# Editing a nanobody against a sea urchin lectin

A binder at this site had to cover exposed aromatic and aliphatic side chains while accommodating the carboxylates scattered around them, which are costly to bury without a polar partner. The target was a BRA-3-like lectin from Diadema antillarum, possibly a single domain of the protein, and the binder was a nanobody.

Target sequence: MSTTTWYEAFDFCDTLPPVQIGLEYRYPSLLVFESFVEFDFFVNEIASNNSSPSDSYWLNCNDLAVEGEWICLVDREGNTTQFRNWRTGEPNNWHNGVDGQDCGRSWYETFEYDDLFCDNNGKVKPACHVRVSP

Starting nanobody: QVQLQESGGGLVQPGGSLRLSCAASGSTSKIFMRGWYRQVPGKERELVATIFRNGSELFADSARGRFTISRGNAKNTVYLQMNNLKPEDTAVYYCWSVEKGYRPGSTWGQGTQVTVSS

A model of the two together, with the target as the first chain:
Amino acid sequence: MSTTTWYEAFDFCDTLPPVQIGLEYRYPSLLVFESFVEFDFFVNEIASNNSSPSDSYWLNCNDLAVEGEWICLVDREGNTTQFRNWRTGEPNNWHNGVDGQDCGRSWYETFEYDDLFCDNNGKVKPACHVRVSP
Amino acid sequence: QVQLQESGGGLVQPGGSLRLSCAASGSTSKIFMRGWYRQVPGKERELVATIFRNGSELFADSARGRFTISRGNAKNTVYLQMNNLKPEDTAVYYCWSVEKGYRPGSTWGQGTQVTVSS
């Protein structure tokens, strides 16, 4: 999958069909982590299987409504997580002196969180996940 | 960018209901999400409800189960139906919207007062 804006990545995950987990159907949404266990699993399973060490992925996190008030969605039903794994010094909201709408992305190699303009294109790829529990 | 106009605030007794409206002027095709915040004077504003372009809804715990958020058929208006109102729901309610690619951030309305008292 080539790079996208955050909005395109969000919409792309909404187009994916549901996945059956047990007796339930769960709908994919943009990548997000609810714990260090989930983050470590992604790093160990995705990074070890990915041939592109410079890949960066959009996260289902933004401060679009109110600058500095970050919201991370975990599903299509409006549930959120308070889990954060920001790189040291992030989010810094630095845009060459321009305020704007920021979205979360994984950083190169470590996959820790960093912020970029949501309409940035050419740097970050979409990734979708399905919430497994509860 | 759109301009937002709230309406529907007022005085109501505990247990009562109000329906707030937020009309957007201009094209809504770039709106990614819209919602409502409320603010008690002297306190930080707090999220009440959000509706995303894809129909997903986010509610504050204090609103869940009592409030609903919806869009009109033409999608230029967002409604907040508030049921079983309590005195602690008293606040100025602001609607807001986020347009894709609008770098200044969100757009906010002027606010509408909701007062819940006997």

Numbering runs sequentially along each chain and follows no antibody scheme. All structures and outcomes here came from computational prediction, and none was measured.

In the starting model, CDR1 met the target helix bearing Trp6, Tyr7 and Phe10. CDR2 reached Asp14 and the loop from Ile71 to Gly78, while CDR3 and the framework gathered around target residues Leu64 to Val66. Each variant was compared with the parent sequence, meaning the best design up to that point. Edited positions always belong to the binder.

## Glutamate 57 to lysine

Glu57, in CDR2, only grazed the target's Glu77 and Gly78. The edit was predicted to weaken binding and was dropped. The variant could not be placed with confidence, leaving no contacts to explain why a seemingly attractive charge reversal fared poorly.

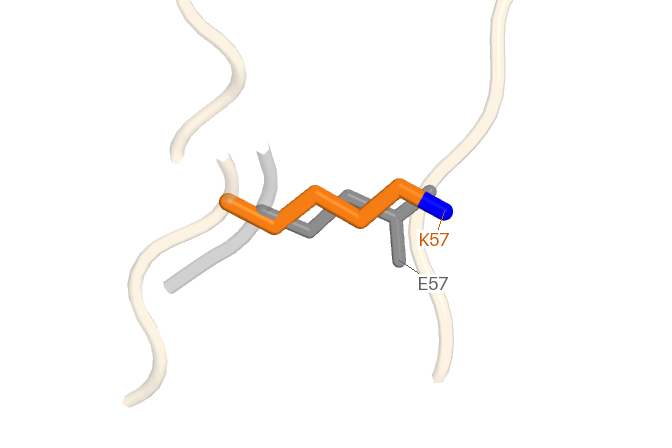
Glutamate 57 to lysine, with no target residue near enough to draw; close-ups show old side chains in gray, new ones in orange and target residues in blue. Each close-up shows one of several predicted models, with close polar atoms joined by dashes; only those that persist from model to model count as bonds in the text.

## Tyrosine 102 to phenylalanine

Tyr102, in CDR3, hydrogen-bonded through its backbone to the target's Gln101. Removing its hydroxyl was predicted to be deleterious, so tyrosine stayed. Phenylalanine made the same backbone bond, and the contacts did not account for the loss.

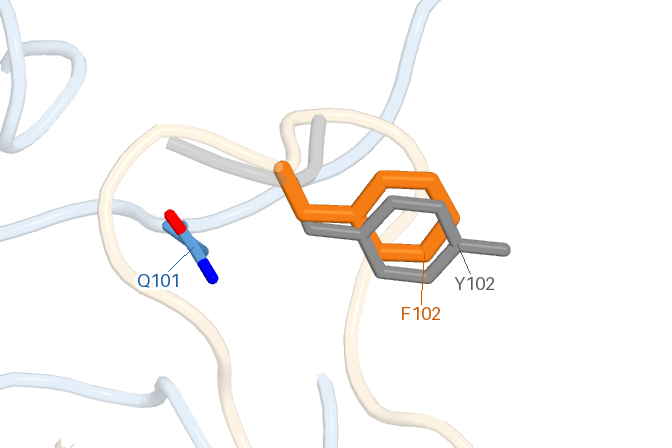
Tyrosine 102 to phenylalanine, with target Gln101.

## Phenylalanine 52 to tyrosine and arginine 103 to lysine

Phe52, in CDR2, rested on target Leu73, while Arg103, in CDR3, lay against target Phe117 and formed a salt bridge with Asp119. The modelled interaction got stronger, and both edits entered the parent sequence.

Tyr52 kept the Leu73 contact. Lys103 moved to target Val98, and the backbone of binder Tyr102 now bonded to Asp119. The binder's Phe32 and Arg45 lost contact with target Leu64 and Val66, respectively. A better-seated CDR3 may have helped, but neither edit could be credited alone.

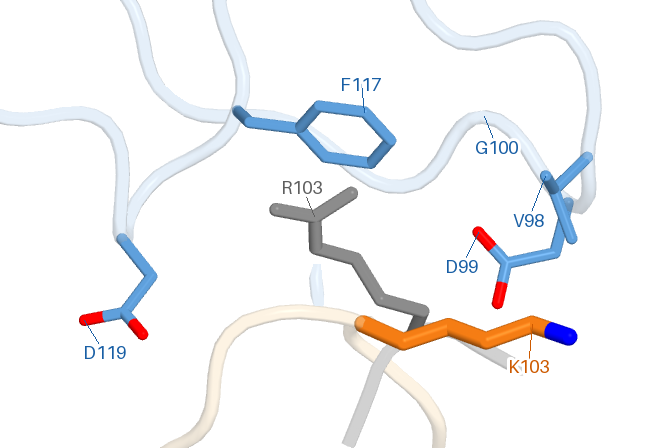
Arginine 103 to lysine, with target Val98, Phe117 and Asp119.

## Glutamate 57 to asparagine and proline 104 to threonine

Glu57 still skimmed target Glu77 and Gly78, and Pro104, in CDR3, sat against target Leu64. The pair was predicted to weaken binding and was discarded.

Asn57 remained peripheral, and Thr104 merely brushed target Gln101. Binder Tyr102 lost its bond to Asp119, while Ser106 and Trp108 lost their packing against target Ala65 and Val66. CDR3 may have loosened, though the edits' effects could not be separated.

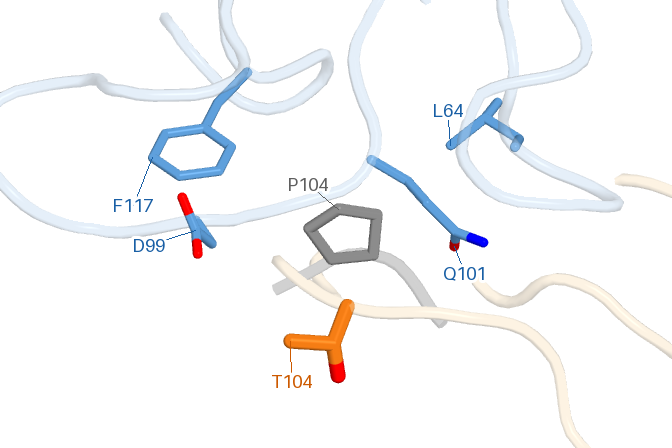
Proline 104 to threonine, with target Leu64, Gln101 and Phe117.

## Phenylalanine 32 to proline

Phe32, in CDR1, nestled among the target's Trp6, Tyr7 and Phe10. Proline was predicted to be severely damaging and was not kept. No reliable pose emerged. Proline presumably could not fill the aromatic cluster, and may also have distorted the loop.

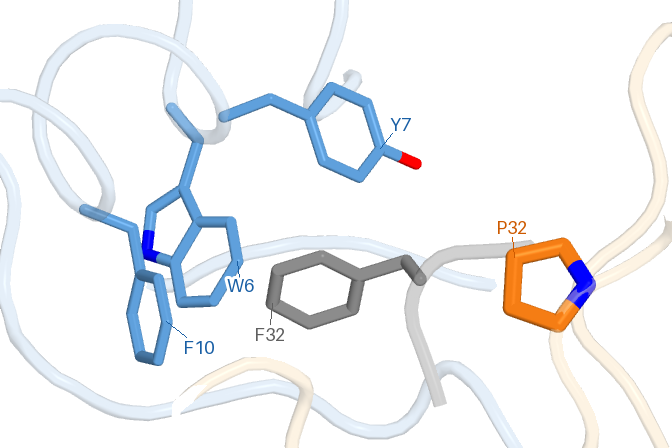
Phenylalanine 32 to proline, overlaid on the parent pose with target Trp6, Tyr7 and Phe10.

## Proline 104 to glutamate

This variant replaced the proline beside target Leu64 with an acid. The edit was predicted to be neutral, and the parent sequence stood.

Glu104 made only glancing contact with target Val98 through Gln101. Binder Tyr102 lost its bond to Asp119 and Lys103 left Val98, which suggested that these contacts, like the proline's own, were dispensable.

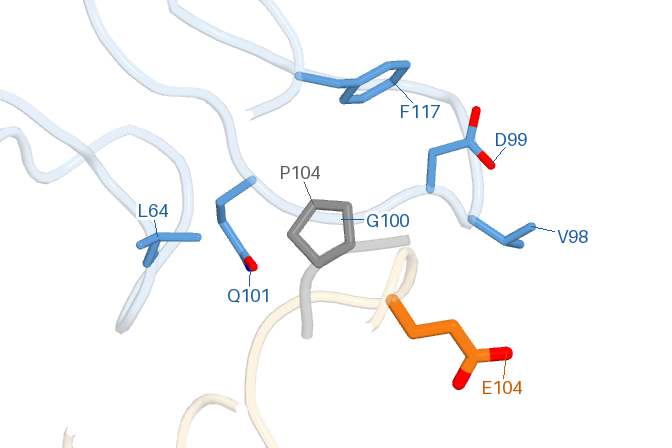
Proline 104 to glutamate, with target Leu64 and Val98 through Gln101.

## Phenylalanine 32 to leucine and lysine 103 to phenylalanine

Phe32 occupied the target's aromatic cluster, and Lys103 leaned on target Val98. The modelled interaction became much weaker, and both edits were dropped. The model found no convincing placement. Losing the ring at 32 was a plausible cause, but so was putting a hydrophobe at 103, near target aspartates.

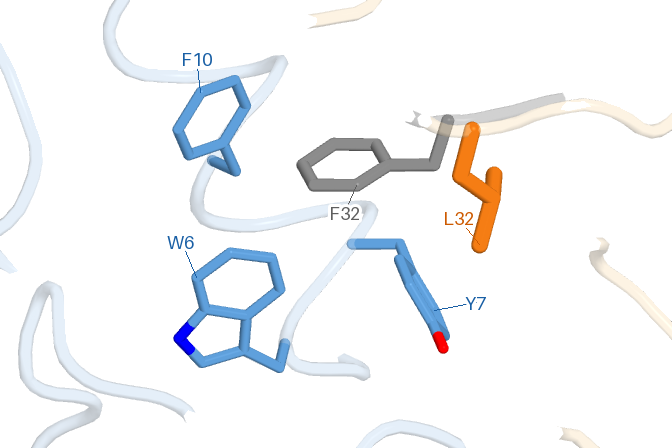
Phenylalanine 32 to leucine, overlaid on the parent pose with target Trp6, Tyr7 and Phe10.

## Tyrosine 102 to tryptophan and proline 104 to tyrosine

Tyr102 lay against target Asp119 and bonded to it through the backbone, while Pro104 touched target Leu64. The larger rings were predicted to be tolerated without benefit and were not adopted.

The Trp102 backbone bonded to target Gln101, as did that of binder Glu99. Tyr104 took over target Val98 from Lys103, and Phe32 regained Leu64. The loop seemed to trade one set of contacts for a comparable one.

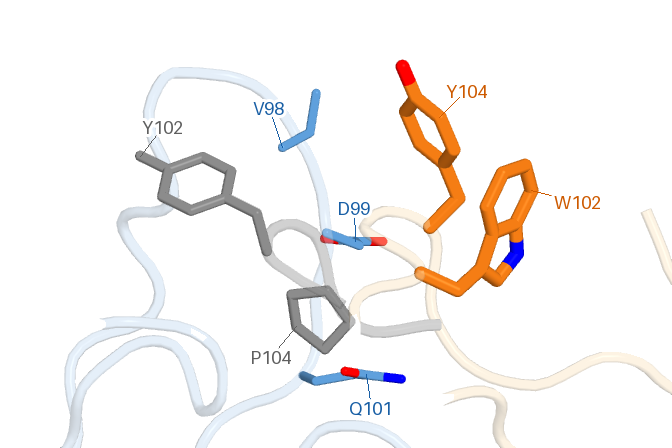
Proline 104 to tyrosine and tyrosine 102 to tryptophan, with the earlier binder overlaid on the new pose beside target Val98, Asp99 and Gln101.

## Tyrosine 52 to tryptophan

Tyr52 rested on target Leu73. Tryptophan was predicted to weaken binding sharply, so tyrosine remained. The pose became uncertain, perhaps because a space that accepted either single ring was too tight for an indole.

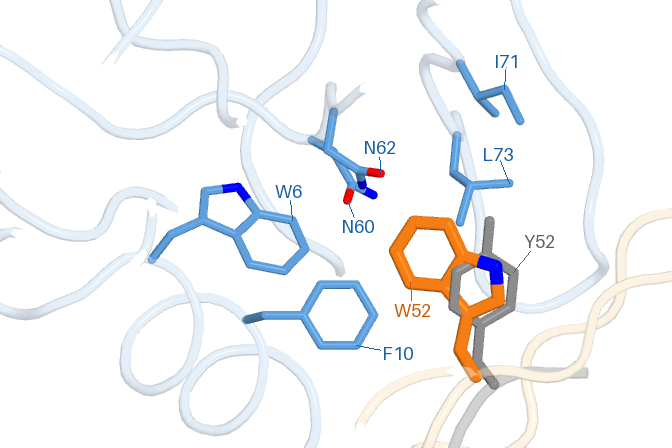
Tyrosine 52 to tryptophan, with target Trp6, Phe10, Ile71 and Leu73.

## Glycine 105 to arginine

Gly105, in CDR3, had no persistent contact with the target. Arginine was predicted to be strongly deleterious and was rejected. It found no steady partner either, and neighboring Ser106 lost its packing against target Ala65. The loop may have needed glycine's small size or backbone freedom.

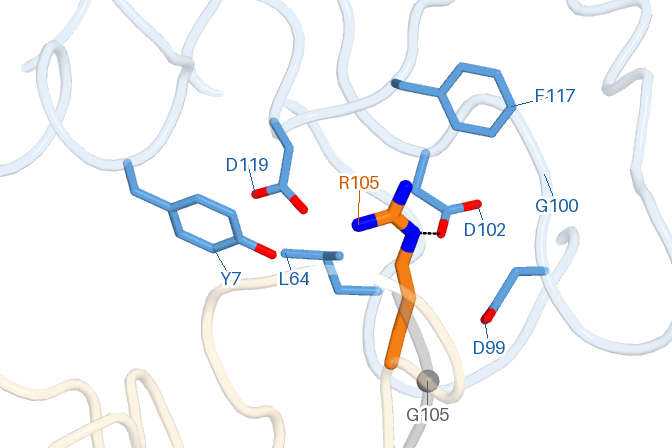
Glycine 105 to arginine, with target Leu64, Asp99, Asp102 and Asp119.

## Glycine 101 to isoleucine

Gly101, also in CDR3, lightly touched target Tyr7 and Asp119. With isoleucine, the modelled interaction got far weaker, and glycine was retained. No dependable pose resulted. A branched side chain probably crowded the target or disfavored the loop's conformation.

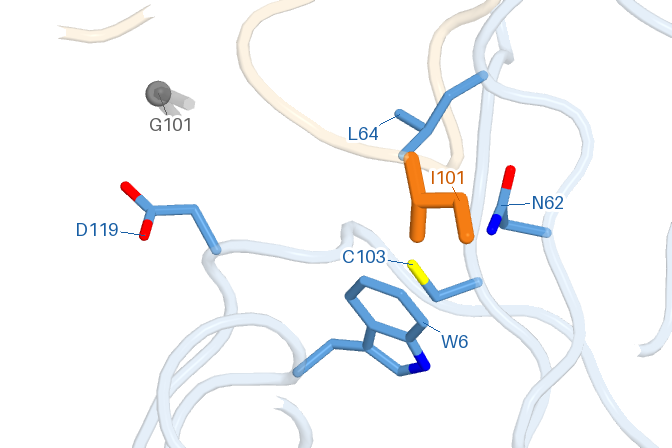
Glycine 101 to isoleucine, overlaid on the parent pose with target Trp6, Leu64 and Asp119.

## Phenylalanine 32 to valine

This edit again replaced the ring lodged against target Trp6, Tyr7 and Phe10. It was predicted to be highly damaging and was dropped. As with proline and the leucine-containing variant, the binder had no well-defined placement, suggesting that a smaller aliphatic group could not stand in for the ring.

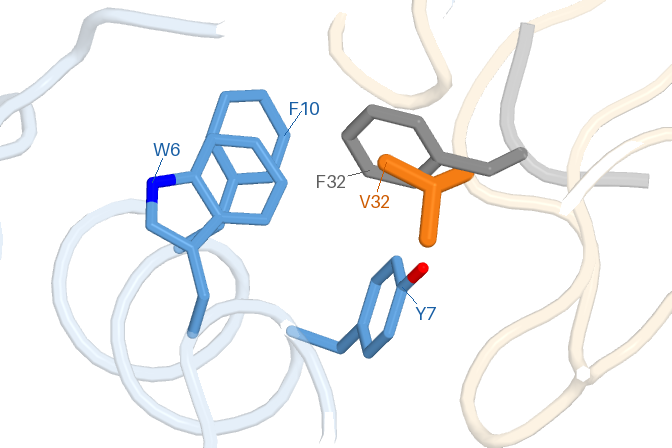
Phenylalanine 32 to valine, with target Trp6, Tyr7 and Phe10.

## Glycine 101 to leucine and serine 106 to glycine

Gly101 skirted target Tyr7 and Asp119, while Ser106, in CDR3, touched target Ala65 and hydrogen-bonded to its backbone. Together the edits were predicted to weaken binding greatly, and neither was kept. The pose was unresolved. Bulk at 101 would fit the isoleucine result, although losing the serine hydroxyl could also have mattered.

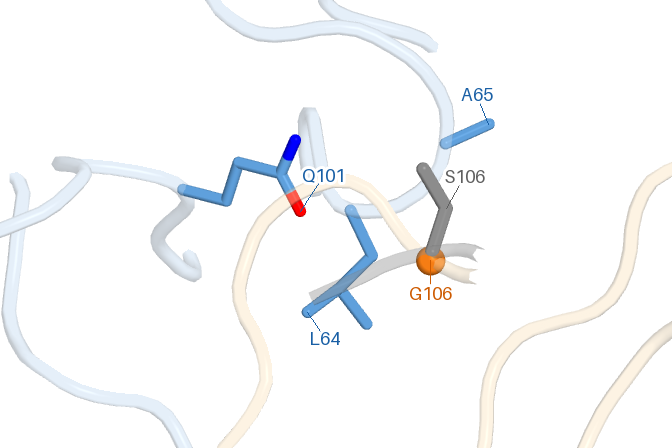
Serine 106 to glycine, overlaid on the parent pose with target Leu64, Ala65 and Gln101.

## Asparagine 54 to leucine

Asn54, in CDR2, lay against target Phe10 and Asp14 and hydrogen-bonded to the latter. Leucine was predicted to be markedly deleterious, so asparagine stayed.

Leu54 sat against target Asp11 instead. Binder Ser56 switched its hydrogen bond from the Arg76 backbone to Asp14, and Tyr37 lost its bond to target Glu69. New packing at target Ala65 and Gly78 did not compensate. This acidic stretch of helix apparently needed a hydrogen-bond donor at 54.

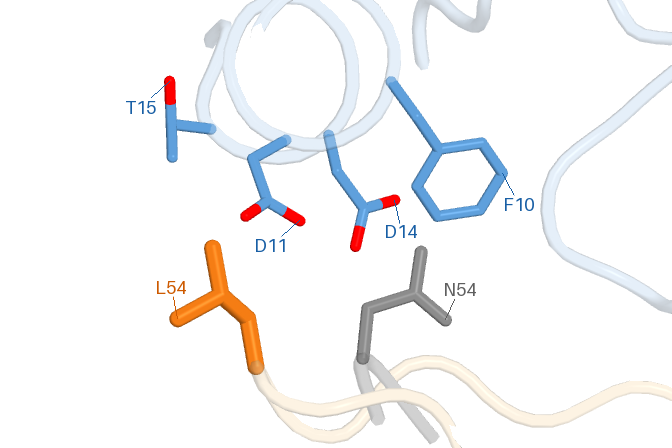
Asparagine 54 to leucine, with target Phe10, Asp11 and Asp14.

## Arginine 53 to serine

Arg53, in CDR2, made no lasting contact with the target. Serine was predicted to strengthen binding and joined the parent sequence.

Ser53 itself only brushed target Asp11, but binder Lys100 gained a salt bridge to that aspartate. Lys103 left Val98 to pair with target Asp119, Tyr102 lost its bond there, and Phe32 regained Leu64. Removing a long, unpaired cation may have given Lys100 room and let the loops settle.

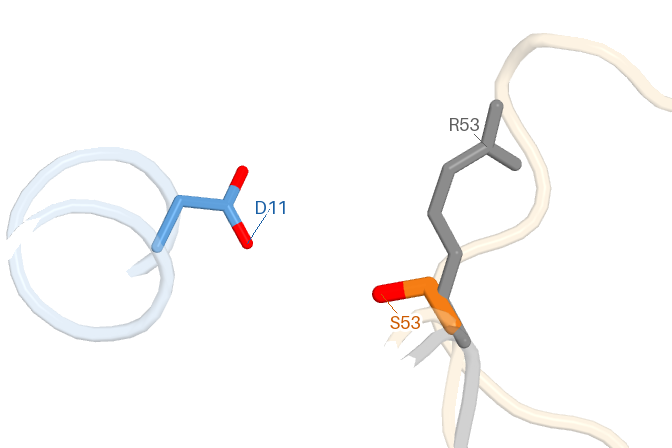
Arginine 53 to serine, with target Asp11.

## Glutamate 57 to lysine and leucine 58 to tyrosine

Glu57 lay at the fringe of target Glu77 and Gly78, and its CDR2 neighbor Leu58 contacted target Ile71. The modelled interaction got weaker, and the parent sequence was unchanged.

Lys57 formed a salt bridge with Glu77 and backbone bonds with target Arg76 and Gly78, while Tyr58 spread across Ile71, Leu73 and Thr80. However, the pose shifted. Binder Tyr37 exchanged Glu69 for the Ala65 backbone, Ser56 lost Arg76, and Val98 left target Leu64. The local gains seemed to come at the expense of the original fit.

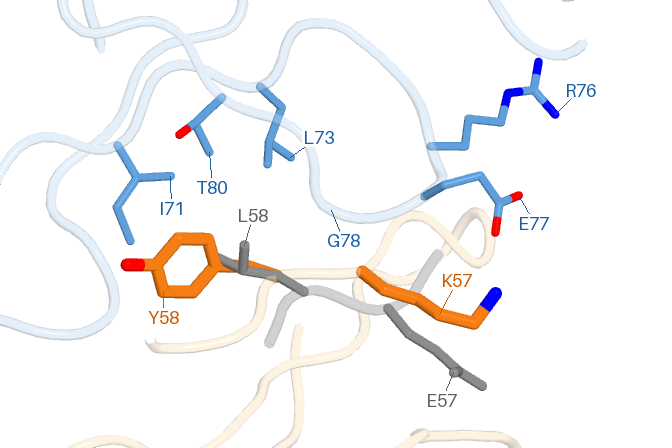
Leucine 58 to tyrosine and glutamate 57 to lysine, with target Ile71, Leu73, Glu77 and Thr80.

## Leucine 58 to tyrosine

Here the leucine against target Ile71 was replaced alone. The edit was predicted to be very damaging and was discarded.

Tyr58 reached Ile71 and Thr80, but binder Tyr37 again lost Glu69, Lys103 lost Asp119, and Ser106 lost its bond to Ala65. The larger ring probably disturbed the binder's seating. By comparison, Lys57 had softened the predicted penalty in the preceding variant, despite being unfavorable alone in the starting design.

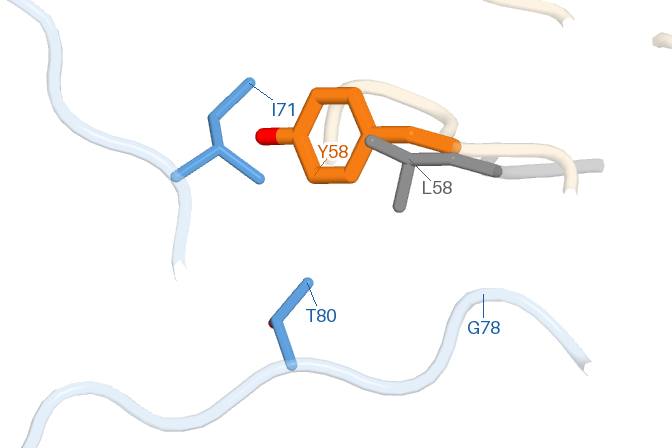
Leucine 58 to tyrosine, with target Ile71, Gly78 and Thr80.

## Lysine 100 to arginine

Lys100, in CDR3, lay along target Tyr7 and formed a salt bridge with Asp11. Arginine was predicted to be neutral, and lysine was kept. Both contacts persisted, suggesting that either long, positive side chain served.

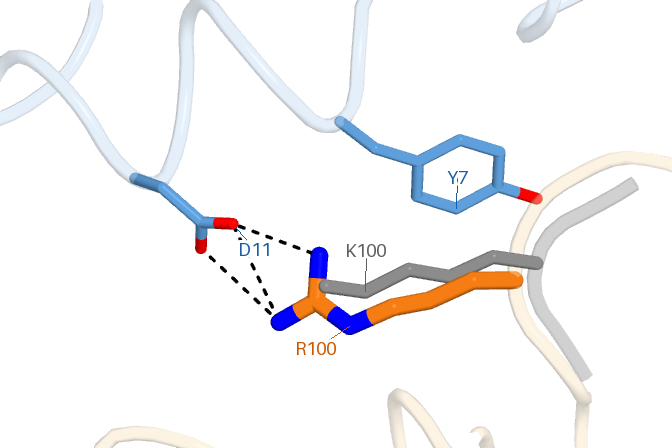
Lysine 100 to arginine, with target Tyr7 and Asp11.

## What the predictions favored at this site

The best design carried phenylalanine 52 to tyrosine, arginine 53 to serine and arginine 103 to lysine. It was predicted to bind far more strongly than the starting nanobody, although confidence in its interface was only moderate.

Final nanobody: QVQLQESGGGLVQPGGSLRLSCAASGSTSKIFMRGWYRQVPGKERELVATIYSNGSELFADSARGRFTISRGNAKNTVYLQMNNLKPEDTAVYYCWSVEKGYKPGSTWGQGTQVTVSS

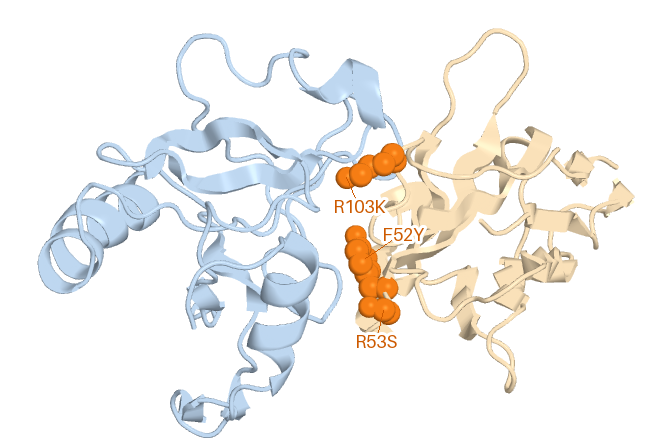
The final complex, with the target in pale blue, the binder in pale orange and side chains that differ from the start as orange spheres.

The predictions favored a hydrophobic center with well-placed polar partners around it. On the binder, that meant phenylalanine at 32 for the target's aromatic cluster, a single aromatic ring at 52 for Leu73, and leucine at 58 for Ile71. Binder Met33, Tyr37, Trp96, Val98 and Trp108 covered target Leu64 to Val66, but were never edited.

At the rim, the models favored asparagine at 54 for target Asp14, lysine or arginine at 100 for Asp11, and a small serine at 53. Lys103 paired with target Asp119, and hydrogen bonds from binder Tyr37, Ser56 and Ser106 completed the interface. Position 104 appeared comparatively permissive.

The changes to avoid, by these predictions, were aliphatic replacements at 32, larger side chains at 52 and 58, a hydrophobe at 54, loss of the hydroxyl from Tyr102, and bulk in place of Gly101 or Gly105. Adding positive charge was not in itself rewarded on this acidic surface, and new contacts were of little value when they displaced established ones.